Biochemist: Which surface does the binder cover on the bacterial mRNA interferase RelE/StbE?

Target: MVALGYVTPMKQVTYTRAAIKTLRRMPANVSVRIVEKVNAYAADPASQANNVTALSGREGIRLRVGDWRVIMDDGTVLAVLEIGPRGGIYK

Starting binder: DDDEIKETAEFFLWALIYMYREQGGKISKDLAKKIFKAMKEEAKKNDGELTVQAAKEIFEKLVKEAQ

Folding the sequences together gives this model.
Amino acid sequence: MVALGYVTPMKQVTYTRAAIKTLRRMPANVSVRIVEKVNAYAADPASQANNVTALSGREGIRLRVGDWRVIMDDGTVLAVLEIGPRGGIYK
Amino acid sequence: DDDEIKETAEFFLWALIYMYREQGGKISKDLAKKIFKAMKEEAKKNDGELTVQAAKEIFEKLVKEAQ
């Protein structure tokens, strides 16, 4: 077994065009808070454990940020796929 | 495509400036334009994709160089 001494990986984050469009329509403080929480998850998933749920019926995870839900694919890259308000999109 | 690159770079730059200003930082219009151009060029090198980490690294590098 070779331990190459790589530090804790900082996962790359990408956003789909749909996610970007949704973020641009939000008030600034809301969109920045979502970005901050996604970055916090990417750096340390355990820090957001109480806000993360595996999706039912599809691959991916859901991150709760206040009244918003962030749908992500947590693979080699953390891909933010969709962002929507609670109660309307992700039941 | 060029419009997707522009939209993504605009949003990331706007968010990074917003967070930097909350910490007491200031960014001139000329510096913001320079960072935006660099972010677009980075996306073009990576098949139109700009990651948050790449955008942050470009932002931090150019802000530091301007000080």

Structural biologist: Its first helix lies across the target's helices, from Arg17 to Val35, while a loop and the start of its third helix meet the target's strand around Val13. All structures and binding effects here are computed, not measured. The starting binder is our initial reference.

Biochemist: What does Glu4Met+Met19Ile do? Both sit in the first helix, against target Arg17 and Val32 respectively.

Structural biologist: It brings a large predicted loss. Met4 touches target Thr16 and Arg17, and Ile19 retains Val32, so the contacts leave the loss unexplained.

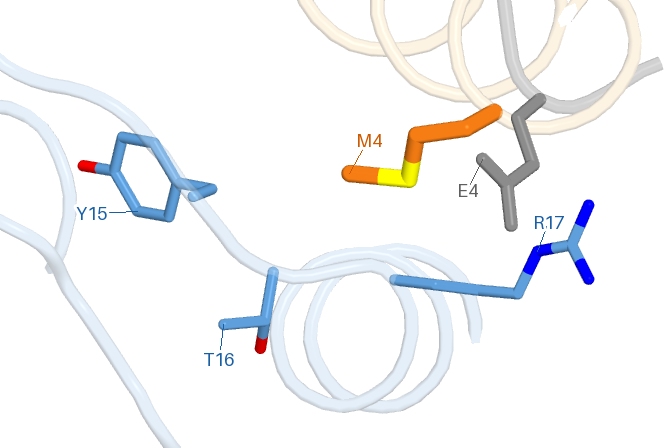
Glu4Met beside target Tyr15, Thr16 and Arg17, with the old side chain gray, the new orange and the target blue. The close-ups each come from a single predicted structure, whose polar contacts are dashed; some don't hold up in repeat predictions, and the text doesn't count them.

Biochemist: And Glu7Arg+Phe11Glu+Thr51Ile? Glu7 forms a salt bridge with target Arg17, Phe11 lies against Ile20, Leu23, Arg24, Ser31 and Val35, and loop residue Thr51 hydrogen-bonds to Gln12.

Structural biologist: Predicted binding is far weaker, with no reliable placement. Charge repulsion, a buried carboxylate or the missing hydroxyl could each contribute.

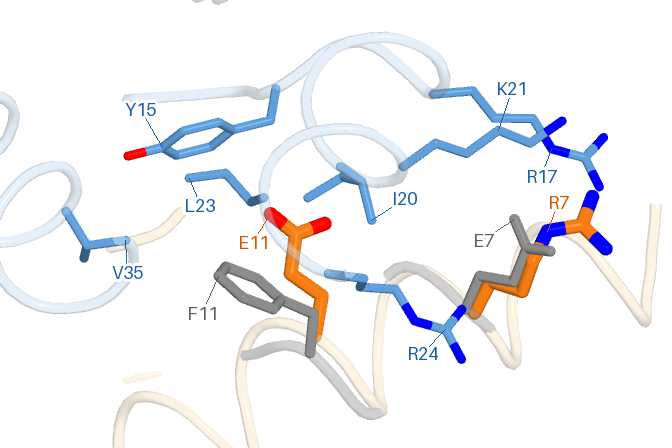
Phe11Glu and Glu7Arg overlaid on the reference pose, near target Arg17, Ile20 and Leu23.

Biochemist: What about Tyr18Met? This first-helix tyrosine rests on target Ala28 and Val32.

Structural biologist: Predicted affinity decreases sharply. The binder's position becomes uncertain, leaving no contacts to explain why.

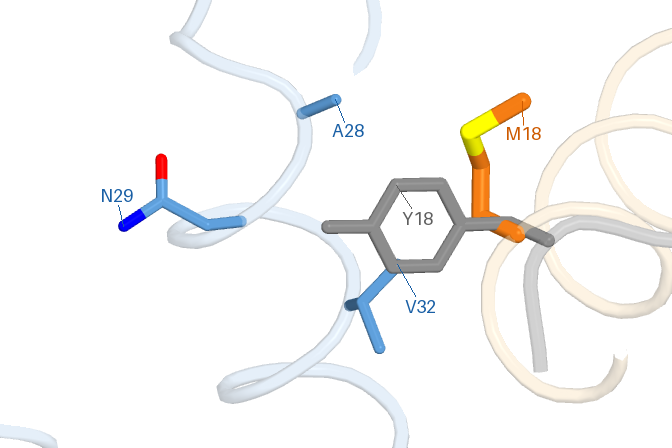
Tyr18Met beside target Ala28, Asn29 and Val32.

Biochemist: How does Glu4Asp+Thr51Ile+Ala54Leu fare? Glu4 meets target Arg17, Thr51 bonds to Gln12, and third-helix Ala54 grazes Gln12.

Structural biologist: The predicted loss is large, and no convincing complex emerges. Losing the hydroxyl or crowding target Gln12 might be responsible.

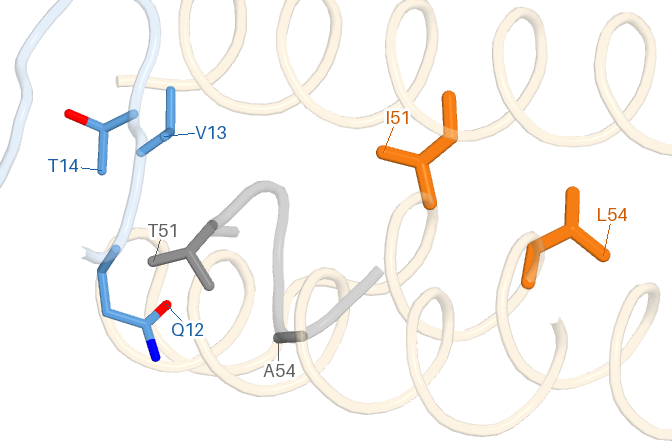
Thr51Ile and Ala54Leu overlaid on the reference pose, beside target Gln12, Val13 and Thr14.

Biochemist: Take Ala15Ile+Val52Thr. First-helix Ala15 has no consistent partner; third-helix Val52 touches target Val13 and Tyr15 and bonds backbone to backbone with Val13.

Structural biologist: Predicted affinity increases, making this the reference. Ile15 reaches target Ser31, Val32 and Val35, while Thr52 keeps only the backbone bond. Binder Trp14 trades Val32 for Leu23 and Arg24. Isoleucine plausibly fills a hydrophobic gap, though neither substitution appears alone.

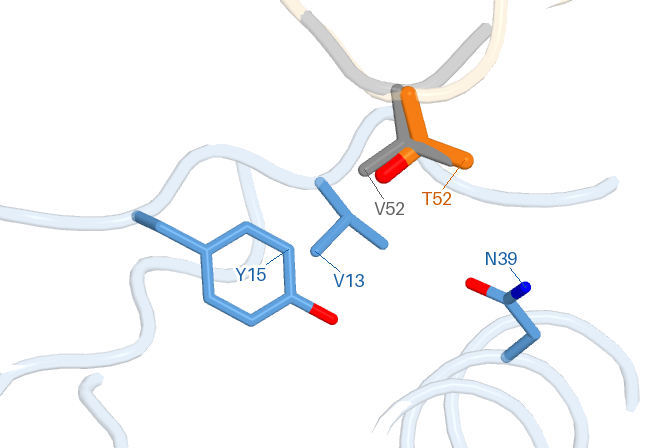
Val52Thr beside target Val13, Tyr15 and Asn39.

Biochemist: What follows from Phe11Gln+Phe12Met? These neighboring rings both touch target Tyr15, and Phe11 also covers Ile20, Leu23 and Arg24.

Structural biologist: A large predicted loss, without a dependable pose. Removing both rings probably strips away central nonpolar packing.

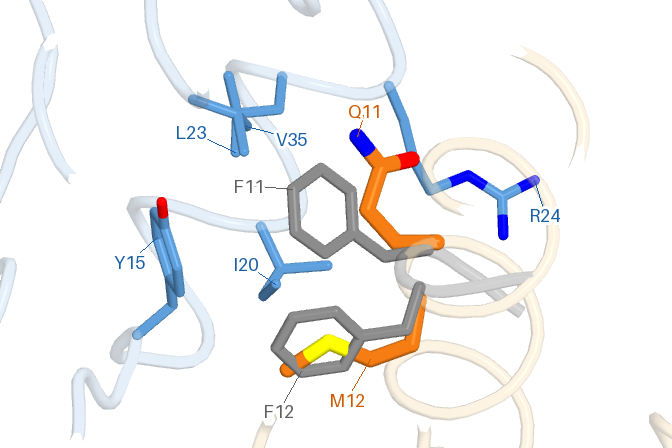
Phe11Gln and Phe12Met near target Tyr15, Ile20 and Leu23.

Biochemist: And Phe12Tyr, at that same contact with target Tyr15?

Structural biologist: Predicted binding is stronger, and the reference takes on Tyr12. The ring still meets target Tyr15; no new contact accounts for the hydroxyl's benefit.

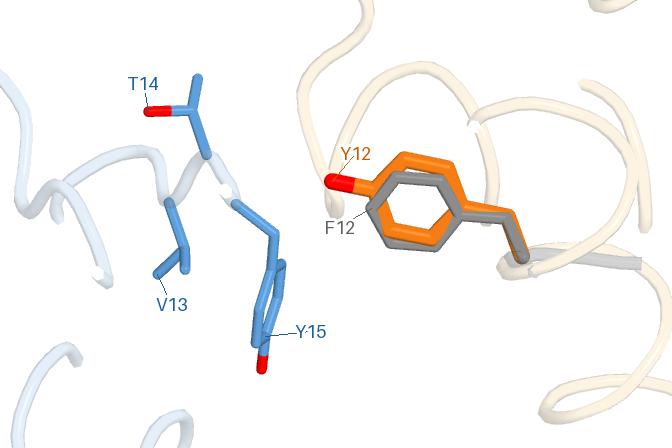
Phe12Tyr beside target Val13, Thr14 and Tyr15.

Biochemist: What about Thr8Leu+Thr51Met? First-helix Thr8 touches target Ile20, while Thr51 contacts Gln12 and Thr14.

Structural biologist: Predicted affinity decreases greatly. Leu8 keeps target Ile20, and Met51 touches Gln12 and Val77, but the Gln12 hydrogen bond disappears, as does binder Phe11's contact with Arg24. Extra nonpolar surface apparently cannot compensate.

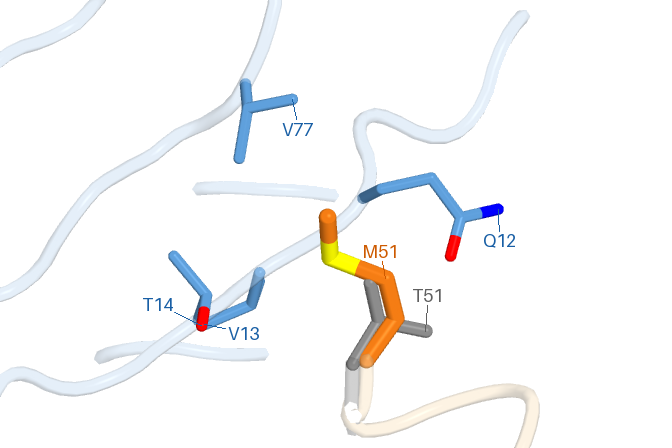
Thr51Met beside target Gln12, Thr14 and Val77.

Biochemist: How does Tyr12Glu affect the pairing with target Tyr15?

Structural biologist: It gives a clear predicted loss. Glu12 scarcely reaches that tyrosine, suggesting that ring-against-ring packing matters here.

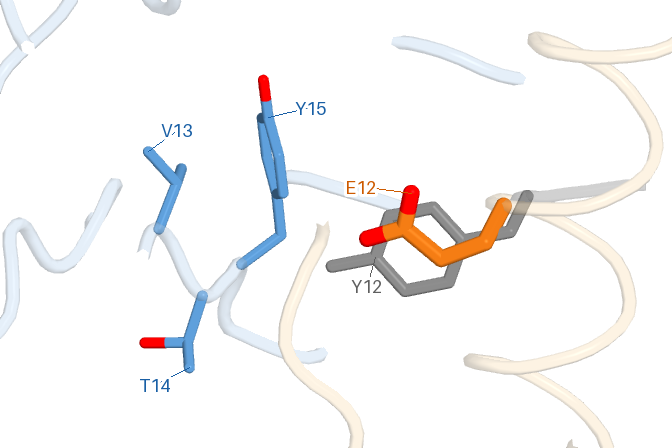
Tyr12Glu beside target Val13, Thr14 and Tyr15.

Biochemist: And Phe11Trp, where the ring meets target Tyr15, Ile20, Leu23 and Arg24?

Structural biologist: Predicted binding is much weaker. Trp11 keeps those partners and adds Val35, and salt bridges form to Arg17 and Arg24. However, binder Tyr12 loses target Tyr15, and Trp14 loses Leu23 and Arg24. The bigger ring seems to displace its neighbors.

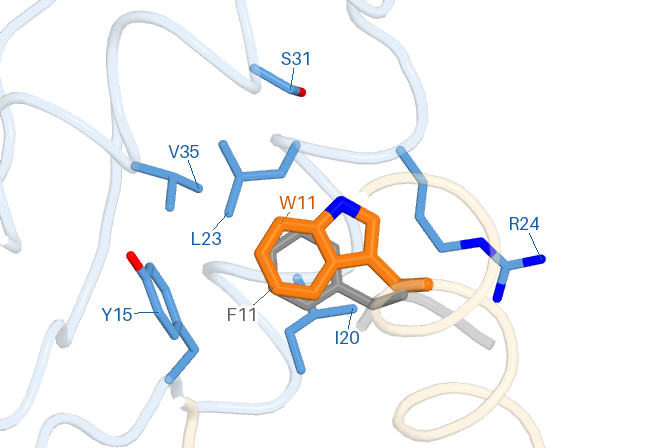
Phe11Trp among target Tyr15, Ile20, Leu23, Arg24 and Val35.

Biochemist: Consider Trp14Val+Ile15Lys+Thr51Ile. Trp14 covers target Leu23, Arg24, Ala28 and Ser31; Ile15 meets Ser31, Val32 and Val35; Thr51 bonds to Gln12.

Structural biologist: The candidate suffers a large predicted loss and cannot be placed reliably. Likely costs include the missing ring and a charge against the target's valines.

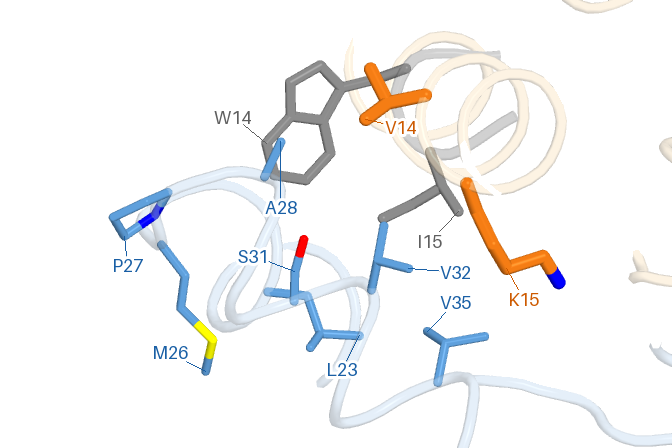
Ile15Lys and Trp14Val near target Leu23, Ala28, Val32 and Val35.

Biochemist: What of Thr8Ile+Glu10Met+Thr51Arg? Thr8 touches target Ile20, first-helix Glu10 brushes Arg24, and Thr51 bonds to Gln12.

Structural biologist: Predicted affinity decreases steeply, with the binding geometry unresolved. Arginine may be too long to replace threonine's hydrogen bond, but the three effects are inseparable.

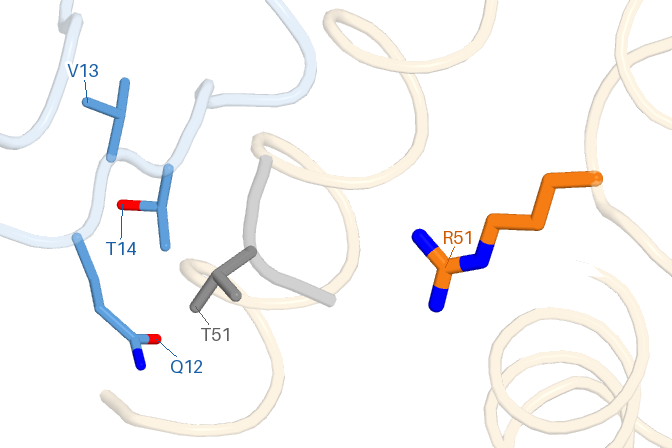
Thr51Arg overlaid on the reference pose, beside target Gln12, Val13 and Thr14.

Biochemist: And Glu4Phe+Thr8Gln+Glu49Ile? Glu4 now only skims target Arg17, Thr8 touches Ile20, and loop residue Glu49 has no stable partner.

Structural biologist: That is a predicted gain, and it becomes the reference. Phe4 lies against target Thr16 and Arg17, Gln8 retains Ile20, and Ile49 meets Thr14. Added packing at the edges may help, though no substitution earns individual credit.

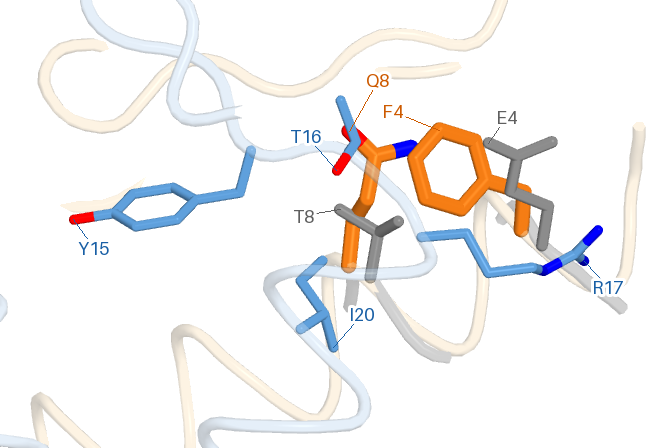
Glu4Phe and Thr8Gln beside target Thr16, Arg17 and Ile20.

Biochemist: What happens with Tyr18Thr+Ile49Ser? Tyr18 contacts target Ala28, Asn29 and Val32, and Ile49 touches Thr14.

Structural biologist: Predicted binding is essentially unchanged, so the reference stands. Thr18 keeps target Ala28 and Val32, while Ser49 hardly reaches Thr14. Neither larger side chain looks essential here, despite the earlier result with Met18.

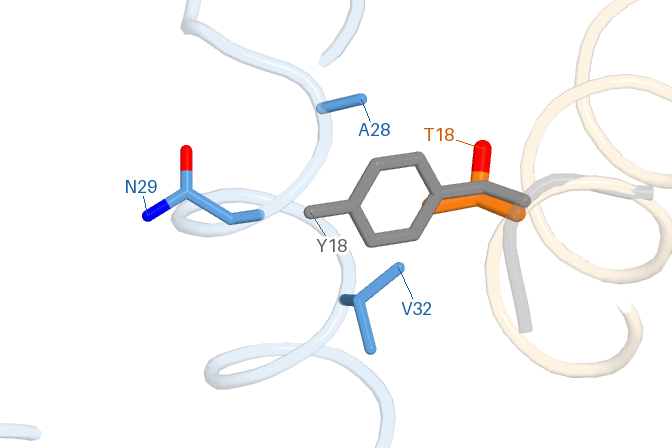
Tyr18Thr beside target Ala28, Asn29 and Val32.

Biochemist: How about Phe11Leu+Ile15Phe+Leu50Trp? Phe11 occupies the patch around target Ile20, Ile15 meets Ser31, Val32 and Val35, and loop residue Leu50 grazes Val13.

Structural biologist: Predicted binding is far weaker, and the binder shifts. Leu11 keeps only target Tyr15 and Leu23, Phe15 extends to Tyr6 and Glu36, and Trp50 makes a backbone hydrogen bond to Gln12. Binder Asp1 and Phe4 lose Arg17. Redistributing bulk probably spoils the helix's fit.

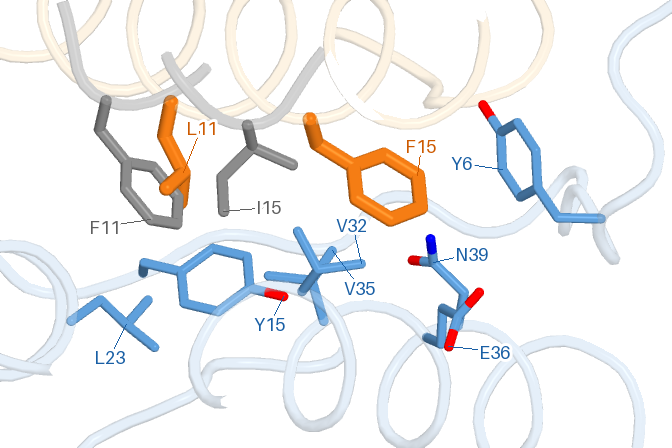
Ile15Phe and Phe11Leu near target Tyr6, Tyr15, Leu23 and Val35.

Biochemist: And Phe11Val+Gln53Leu? Phe11 spans target Tyr15, Ile20, Leu23 and Arg24; third-helix Gln53 lightly touches Met10 and Gln12.

Structural biologist: The result is a large predicted loss. Leu53 rests on target Gln12, but Val11 misses Tyr15, and binder Trp14 loses Leu23, Arg24 and Ser31. Valine may be too small to seat the helix.

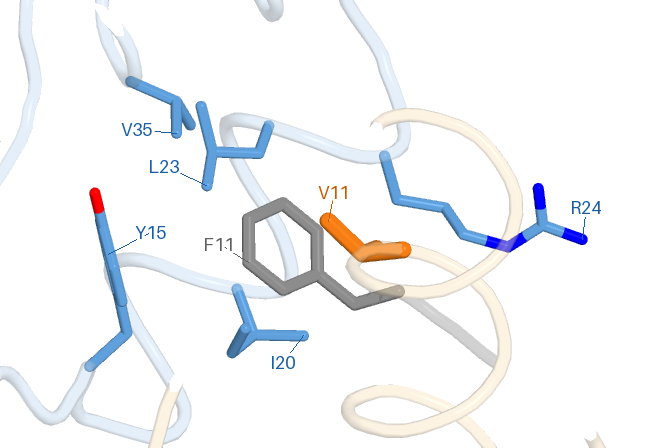
Phe11Val among target Tyr15, Ile20, Leu23 and Arg24.

Biochemist: Which design comes out best overall?

Structural biologist: The one carrying Glu4Phe+Thr8Gln+Phe12Tyr+Ala15Ile+Glu49Ile+Val52Thr. Its modelled interface is confident, and its predicted binding is far stronger than the starting binder's.

Final binder: DDDFIKEQAEFYLWILIYMYREQGGKISKDLAKKIFKAMKEEAKKNDGILTTQAAKEIFEKLVKEAQ

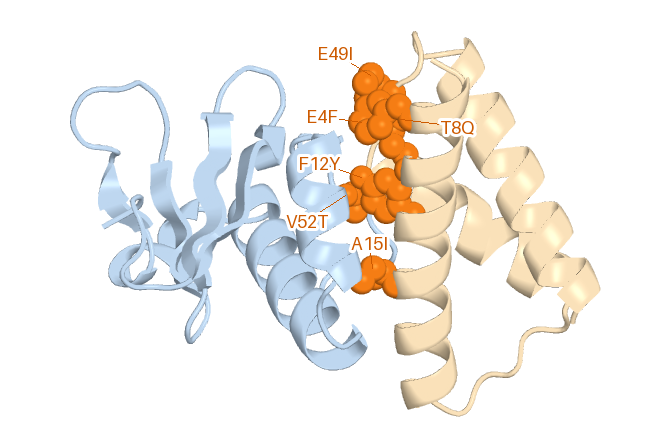
The final complex, with the target pale blue, the binder pale orange and substituted side chains as orange spheres.

Biochemist: So what does this target want from a binder?

Structural biologist: The predictions favor a closely fitted hydrophobic helix face: Phe11 over target Ile20 and Leu23, an aromatic at position 12, preferably tyrosine, against Tyr15, Trp14 near Leu23 and Ala28, and Ile15 against Val32 and Val35. Around it, binder Asp1 and Glu7 complement target Arg17, which Phe4 also covers. At the target's strand, Thr51 bonds to Gln12 and the backbone of residue 52 to Val13. Positions 18 and 49 accept small polar residues when changed together.

They disfavor tryptophan at 11, glutamate at 12 and methionine at 18. Smaller or polar residues at 11, lysine or phenylalanine at 15, and replacements for Thr51 also look best avoided, although that evidence comes only from combined substitutions.